Shaping a nanobody against a bacterial glycosyltransferase

The target is a glycosyltransferase from Alphaproteobacteria, or possibly one domain of it: MAKAPGAGRTKTRLSPLLSPHEATRLGCCFLRDMTANIALAGRSTAIDAYVAFAPARSEAAFTQFVEPGTGFVLADGSIPAPAGVVALGTCLLQAMSSLFDRGYGAVGLLNADSPNLPTARLIEAARLLASPGERVVLGSASDGGYYLIGMKAAHADVFRDIDWSTQRVAEQTRARAADLGLAVVELAPWYDVDDPASLRQLLQDLQGASRTAGAYGAPATARFLEANGIAERLAAKLADAGM

The starting binder is a nanobody: QVQLVESGGGLVQAGGSLRLSCAASGRTDDIVAMGWFRQAQGKEREFVATINLYSGSTYYTNSVKGRFTISRDDATNTVYLQMNSLKPEDTAIYYCAASLVRVTNADDLGAFYNYWGQGTQVTVSS

A model of the two together, with the target as the first chain:
């Protein structure tokens, strides 16, 4: 039912704070924690977890970094897509359509950038998608994107004419759903970890002093950040930027 | 858990204006949306307006678009409905409601709202 986006190049905005190798390792930790979080949500509701991955035939590269029992679906954008469905939209549509073709009644798509997403958010999304009636379930990210989109059929035009990588992504997605006559159910927002500021927020939330109530613990990510001294390196970088 | 208290109802002549207020108290941390519904005598309750408390985005039933405005005061956990150009068909009990999600473009938006106020009467005379 739920899955993370494919494993493309990780966190280019975190360079040079993180080396390319460290950024790759952090992405693996995120994937481990997000698939484990989905499995935890699966104790409360029926969820089959998948990684939407690229490139083709790379599943073995992910097996060590995902929760046991997680499946795989290709999301490299290699499908014929309707006019106006481009870039990330093609990958999302491919993953979603593939899971519907396997016989699922609903599909939720997660990004791979919210390792501490509250488990309750996943449970709420799954319950809304299991309920009768057509709907789009949308979890808006703080930056104007979304951390979650769920549907009960492959509505390709939900992804039509979206300005990916802008603050307008969630707004435009709601507008496309409205044009299709679909109910839109919006969840509470959450943040993506893709720059030094959001990484600081993650570190604060993982350390517990200012932890948002209900945030998932993200233990693989927490151990990596601790073991590699990332908190100290980030604090130094932010101090140099005139914090 | 969540308590909603409406105010601002009353009697007004057609073409007039009223502003309804809804103060939310209690465990409001999980509320994503607040909205207004109304029920005229002998009719089913109908959706009027909703606001997403995080994004500020608004959604209205067609019959009130351009006349009614929903807004929020972030400092006071209060939501308002400014009702302008009132018509006799706007006469109803107006209910404030709050939800753990924000829903648009559904046949029964009320089914998604978890908490309800006691209502305030609005009467628009000819």
């Amino acid at each position: 039912m739920a899955k993370a986006p494919g494993a493309g190049r990780t966190k280019t905005r975190l360079s040079p704070l993180l080396s390319p190798h460290e950024a790759t390792r952090l992405g693996c930790c995120f994937l481990r924690d997000m698939t484990a979080n989905i499995a935890l949500a699966g104790r409360s509701t029926a969820i089959d977890a998948y990684v939407a991955f690229a490139p083709a035939r790379s599943e073995a590269a992910f097996t060590q970094f995902v929760e046991p029992g997680t499946g795989f679906v290709l999301a490299d954008g290699s499908i014929p897509a309707p006019a106006g469905v481009v870039a990330l939209g093609t990958c999302l549509l491919q993953a979603m359509s593939s899971l519907f073709d396997r016989g699922y009644g609903a599909v939720g798509l997660l990004n791979a950038d919210s390792p501490n997403l509250p488990t309750a958010r996943l449970i709420e999304a799954a319950r809304l998608l299991a309920s009768p009636g057509e709907r789009v379930v949308l979890g808006s990210a703080s930056d104007g994107g979304y951390y979650l989109i769920g549907m009960k059929a492959a509505h390709a035009d939900v992804f039509r004419d979206i300005d990916w990588s802008t603050q307008r992504v969630a707004e435009q997605t709601r507008a496309r759903a409205a044009d299709l006559g679909l109910a839109v159910v919006e969840l509470a927002p959450w943040y993506d970890v893709d720059d030094p500021a959001s990484l600081r927020q993650l570190l604060q939330d993982l350390q517990g002093a200012s932890r948002t109530a209900g945030a998932y613990g993200a233990p693989a990510t927490a151990r990596f950040l601790e073991a590699n001294g990332i908190a100290e390196r980030l604090a130094a970088k932010l101090a140099d930027a005139g914090m | 858990q969540v308590q909603l208290v409406e105010s601002g109802g009353g009697l007004v002549q057609a073409g007039g204006s009223l502003r309804l207020s809804c103060a939310a108290s209690g465990r409001t941390d999980d509320i994503v949306a607040m909205g207004w519904f109304r029920q005229a005598q002998g009719k089913e309750r109908e959706f009027v307006a909703t606001i997403n408390l995080y994004s500020g985005s608004t959604y209205y039933t067609n019959s009130v678009k351009g006349r009614f405005t929903i807004s929020r005061d972030d400092a006071t956990n209060t939501v308002y409905l400014q009702m302008n150009s009132l018509k006799p068909e706007d006469t109803a009990i107006y209910y404030c409601a709050a939800s753990l999600v924000r829903v648009t473009n559904a046949d029964d938006l009320g089914a998604f709202y978890n908490y309800w106020g006691q209502g305030t009467q609005v009467t628009v005379s000819s």

The site centers on a target strand, Val184, Val185 and Glu186, flanked by loop residues Ala183, Leu187, Ala188 and Pro189. Helical Glu124 and Leu128 and loop residue Arg135 lie nearby. Numbering runs sequentially along each chain and follows no antibody scheme. All structures and outcomes here are computed, and none has been measured in a laboratory.

Each variant is compared with the parent sequence, meaning the best design so far. CDR1, CDR2 and CDR3 are the nanobody's binding loops.

Problem: What does R102N/N105G in CDR3 do?

Solution: The calculation favors it, and it becomes the parent sequence. Binder Arg102 forms a salt bridge with target Glu186 but sits near the like charge of target Arg174. Asn102 gives up both while keeping the backbone hydrogen bond to Glu186. Gly105 loses the hydrogen bond and packing of Asn105 with target Leu182 and only grazes Ala183. Meanwhile, binder Val101 gains contact with target Glu186 and Leu187, and binder Phe112 with Val185. Smaller side chains may let the loop settle closer, though this variant cannot separate the swaps.

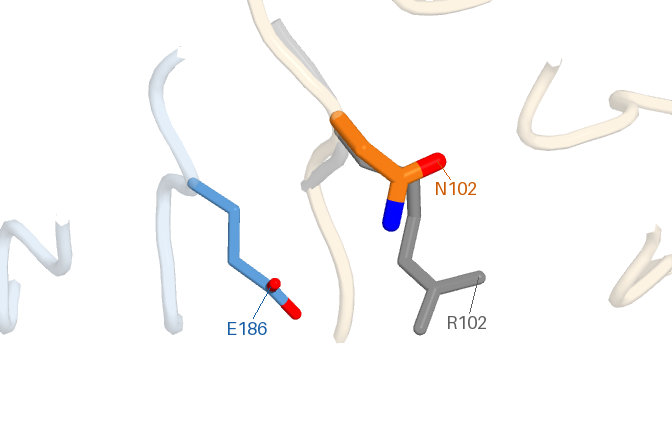
R102N beside target Glu186, with the old side chain gray, the new one orange and the target blue. Here and below, any dashes link polar atoms that lie close in one sampled model; the text goes by what most predictions agree on, which may be fewer bonds.

Problem: How does N102K/T104M in CDR3 compare?

Solution: It is strongly disfavored. In the parent sequence, binder Asn102 and Thr104 bond backbone to backbone with target Glu186 and Val184. The variant cannot be placed reliably on the target. Longer side chains might disturb that pairing, but either swap could be responsible.

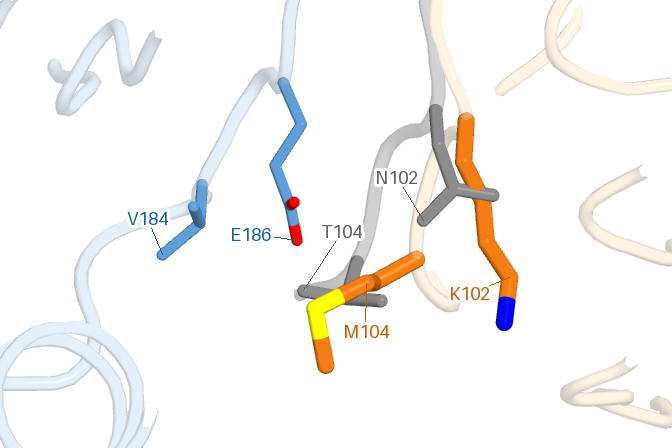
N102K/T104M overlaid on the parent's pose, with target Val184 and Glu186.

Problem: What follows from Y54W/V103F, in CDR2 and CDR3?

Solution: The calculation disfavors it heavily. Binder Tyr54 normally rests on target Ala188 and Pro189, and binder Val103 on Val185, but the variant has no dependable docked arrangement. Both swaps add bulk, so crowding is a plausible cause.

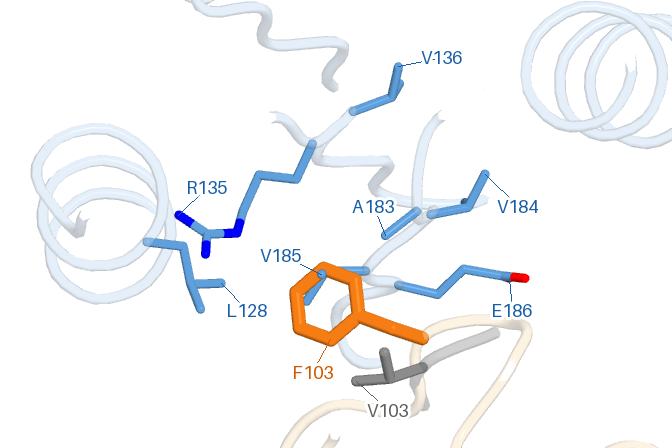
V103F overlaid on the parent's pose, with target residues including Leu128, Arg135 and Val185.

Problem: Does D29I in CDR1 change the prediction?

Solution: Hardly at all, and the parent sequence stays. Neither aspartate nor isoleucine holds a steady contact with the target, which probably explains why trading a charge for a hydrophobic group matters so little.

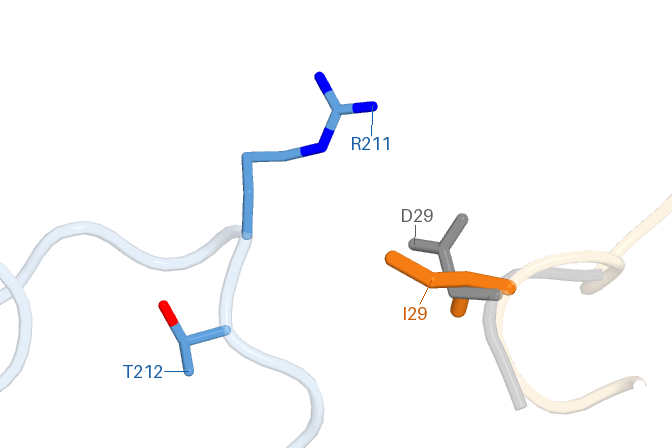
D29I, shown with target Arg211 and Thr212.

Problem: What happens with F112Q in CDR3?

Solution: It is disfavored by a wide margin. Binder Phe112 lies against target Leu128 and Val185, and with glutamine no convincing complex emerges. A polar amide is presumably a poor substitute for a ring covering these hydrophobic side chains.

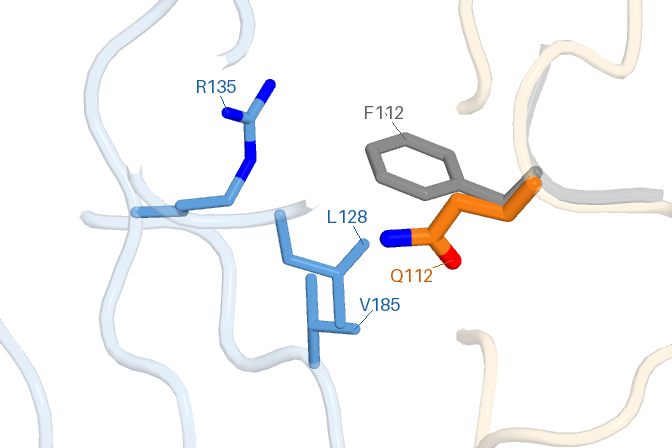
F112Q overlaid on the parent's pose, with target Leu128, Arg135 and Val185.

Problem: How does V103K in CDR3 fare?

Solution: The calculation strongly disfavors it. Binder Val103 sits against target Val185, whereas the lysine variant's position on the target is uncertain. This single swap suggests that a long, charged side chain is ill suited to that nonpolar contact.

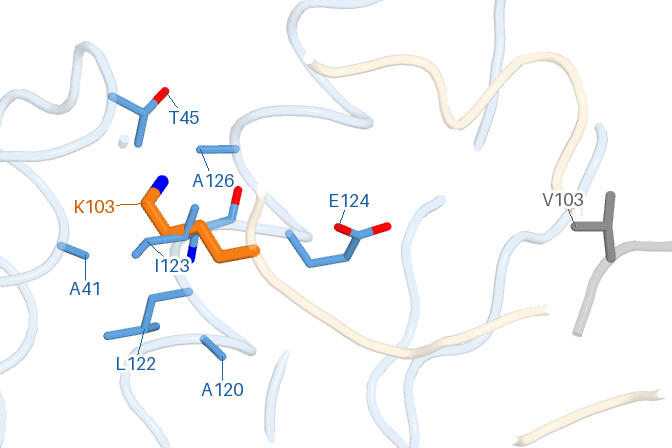
V103K overlaid on the parent's pose, with target residues including Leu122, Ile123 and Glu124.

Problem: What is the effect of L109I in CDR3?

Solution: It is favored and joins the parent sequence. Neither leucine nor isoleucine touches the target consistently, although binder Asn52 gains a hydrogen bond to target Glu186. Branching nearer the backbone may adjust the loop's shape, but the contacts do not establish a cause.

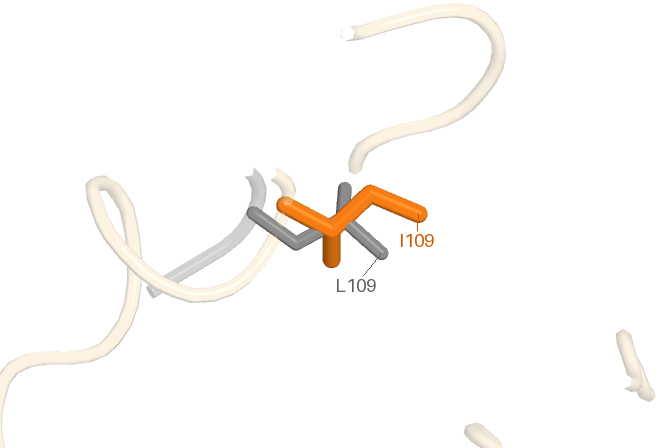
L109I, with no target residue near enough to draw.

Problem: What does the reversal N102R do in CDR3?

Solution: The calculation disfavors it, so Asn102 stays. Arginine keeps the backbone bond and restores the packing and salt bridge with target Glu186, but binder Val101 loses its contact with that residue. An exposed salt bridge may not repay the cost of taking water from charged groups and disturbing a neighbor.

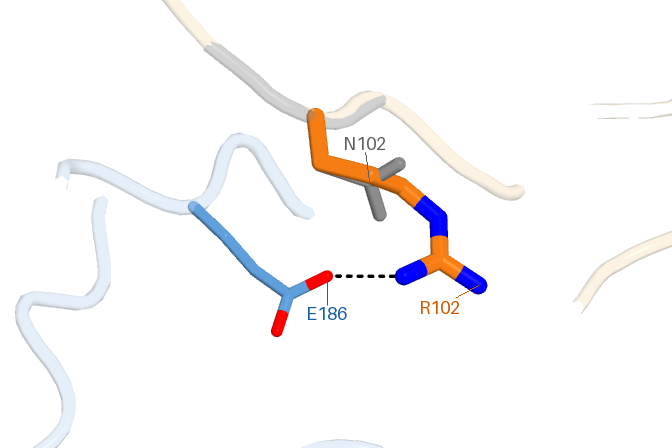
N102R beside target Glu186.

Problem: How does F112Y in CDR3 compare?

Solution: It comes out about level and is not kept. Tyrosine preserves the packing against target Leu128 and Val185, and hydrogen bonds to target Arg135 where phenylalanine simply leans on it. Taken with F112Q, this suggests that the ring is what matters, with little to gain from a hydroxyl.

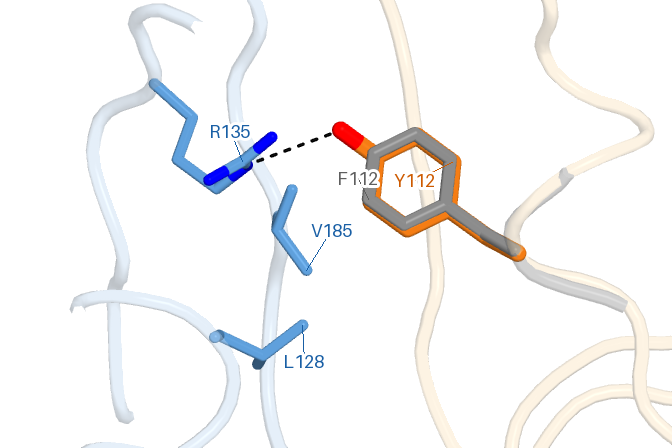
F112Y with target Leu128, Arg135 and Val185.

Problem: What comes of V101A in CDR3?

Solution: It is sharply disfavored. Binder Val101 presses against target Val185 and Glu186, while alanine only brushes these and Leu187. Binder Asn52 also loses its bond to Glu186, and new contact between binder Leu100 and target Glu124 does not compensate. The missing methyl groups probably leave the center of the interface loosely filled.

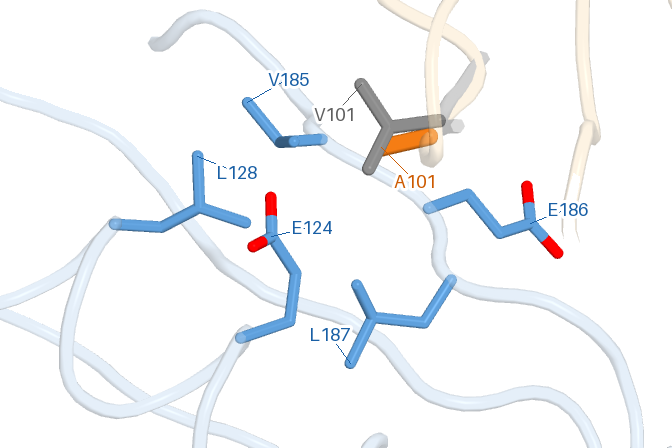
V101A with target Glu124, Leu128, Val185, Glu186 and Leu187.

Problem: Where does N102F/G105L in CDR3 leave the design?

Solution: Roughly where it was, so the parent sequence stands. Binder Phe102 keeps the backbone bond and adds packing against target Glu186. Binder Leu105 reaches target Ala178 and Leu182, where glycine only skims Ala183. The bond from binder Asn52 to Glu186 disappears. The swaps may each be neutral or may offset one another.

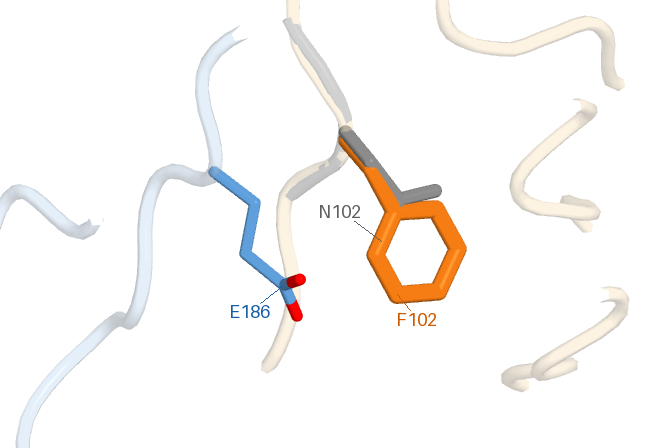
N102F beside target Glu186.

Problem: What does the calculation make of N52G/G105N, in CDR2 and CDR3?

Solution: It disfavors the pair. Binder Gly52 has no side chain to bond with target Glu186. Binder Asn105 lies against target Leu182 and hydrogen bonds to the backbone of Gly181 and Leu182. The cost could come from removing Asn52, from losing glycine's flexibility at 105, or from both.

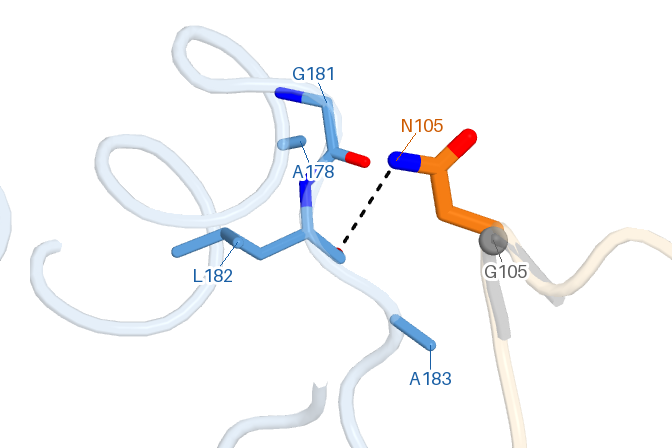
G105N with target Ala178, Gly181, Leu182 and Ala183.

Problem: How does N102Y in CDR3 fare?

Solution: It is favored by the calculation and carried forward. Tyrosine retains the backbone bond to target Glu186 and adds side-chain packing there, although binder Asn52 loses its bond to that residue. Arginine also lies against Glu186 yet is disfavored, so a neutral, rigid ring may supply the contact at less cost. Phenylalanine makes similar contacts, but its pairing with G105L hides its individual effect.

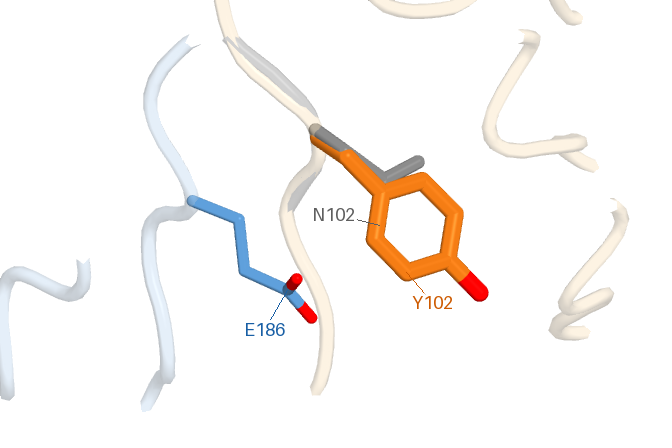
N102Y beside target Glu186.

Problem: What results from V32L/Y54W, in CDR1 and CDR2?

Solution: The prediction is essentially unchanged, and neither swap is kept. Binder Leu32 adds target Leu187 to the existing Ala188 contact. Binder Trp54 stays on target Pro189 but trades Ala188 for Ser140. Tryptophan is tolerable here, which points toward V103F as the trouble in Y54W/V103F, though the backgrounds differ.

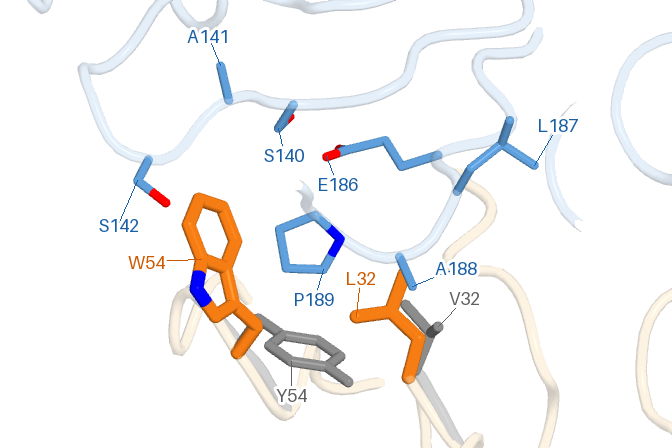
V32L/Y54W with target residues including Ser140, Leu187, Ala188 and Pro189.

Problem: What does V32I in CDR1 do?

Solution: The calculation disfavors it. Isoleucine touches target Leu187 as well as Ala188, but binder Tyr54 loses its own contact with Ala188. The added methyl group may gain its place at a neighbor's expense.

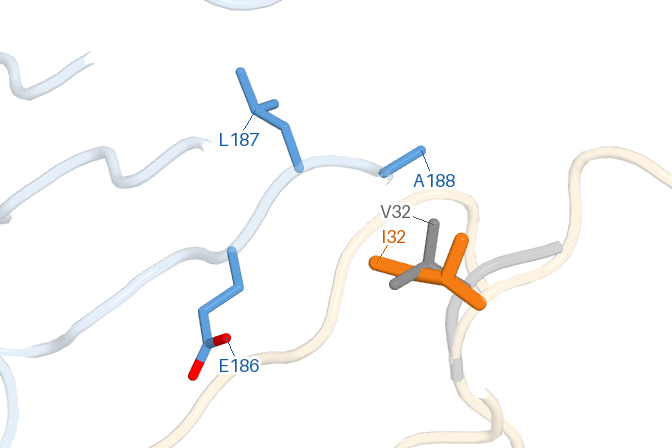
V32I with target Glu186, Leu187 and Ala188.

Problem: Does L100Y in CDR3 shift the outcome?

Solution: Not appreciably, so leucine remains. Binder Leu100 only grazes target Glu124, and tyrosine makes similarly glancing contact with Glu124 and Glu186. The larger ring apparently finds no surface to settle on.

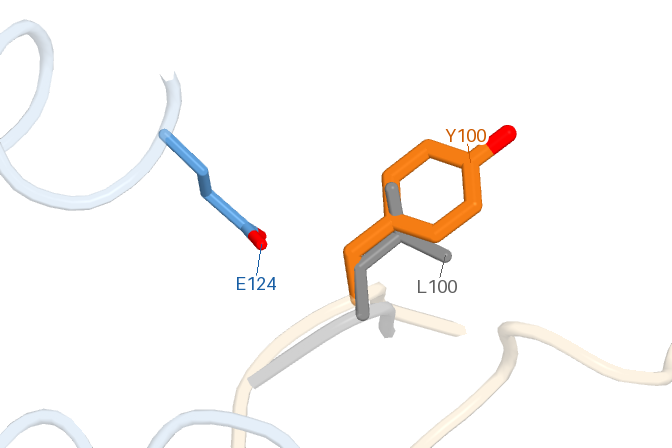
L100Y beside target Glu124.

Problem: How does Y54L/G105Y, in CDR2 and CDR3, compare?

Solution: It is strongly disfavored. Binder Leu54 still meets target Ala188 and Pro189, and binder Tyr105 replaces glycine's faint touch on target Ala183 with packing against Ala178 and Val184. These contacts do not explain the drop. Losing the broad ring at 54 or straining the loop at 105 could contribute.

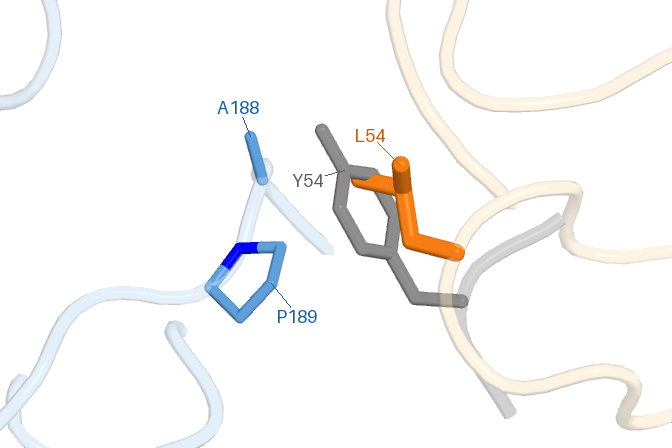
Y54L with target Ala188 and Pro189.

The best design overall carries R102Y/N105G/L109I. The calculation strongly favors it over the start and models its interface with confidence.

Its sequence is: QVQLVESGGGLVQAGGSLRLSCAASGRTDDIVAMGWFRQAQGKEREFVATINLYSGSTYYTNSVKGRFTISRDDATNTVYLQMNSLKPEDTAIYYCAASLVYVTGADDIGAFYNYWGQGTQVTVSS

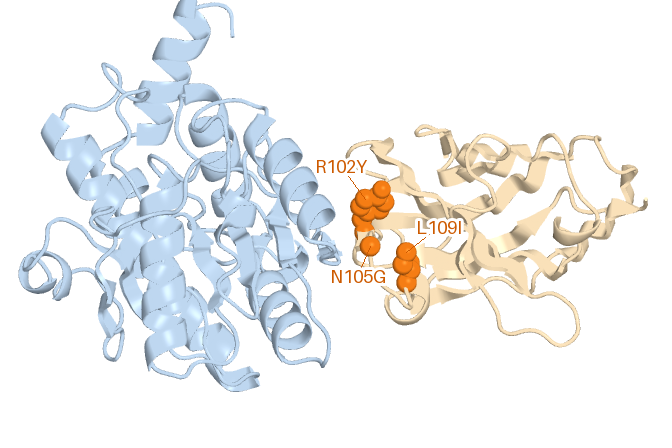
The whole final complex, with the target pale blue, the binder pale orange and the side chains that differ from the start as orange spheres.

The predictions favor a binder that pairs its CDR3 backbone with the target strand, through position 102 to Glu186 and Thr104 to Val184, and surrounds target Val185 with hydrophobic side chains. That means valines at binder 101 and 103, and phenylalanine or tyrosine at 112, which also covers target Leu128. At binder 102, tyrosine is preferred to asparagine, and asparagine to arginine. Binder Val32 and an aromatic residue at 54 suit the target's Ala188 and Pro189 loop. Isoleucine at binder 109 appears to help indirectly, and glycine at 105 is a reasonable choice, although no variant isolates it.

The predictions argue against shrinking binder 101, putting charge or probably bulk at 103, replacing the ring at 112 with a polar amide, or using isoleucine at 32. An added salt bridge, hydrogen bond or peripheral contact does not by itself improve predicted binding, especially when neighboring packing is lost.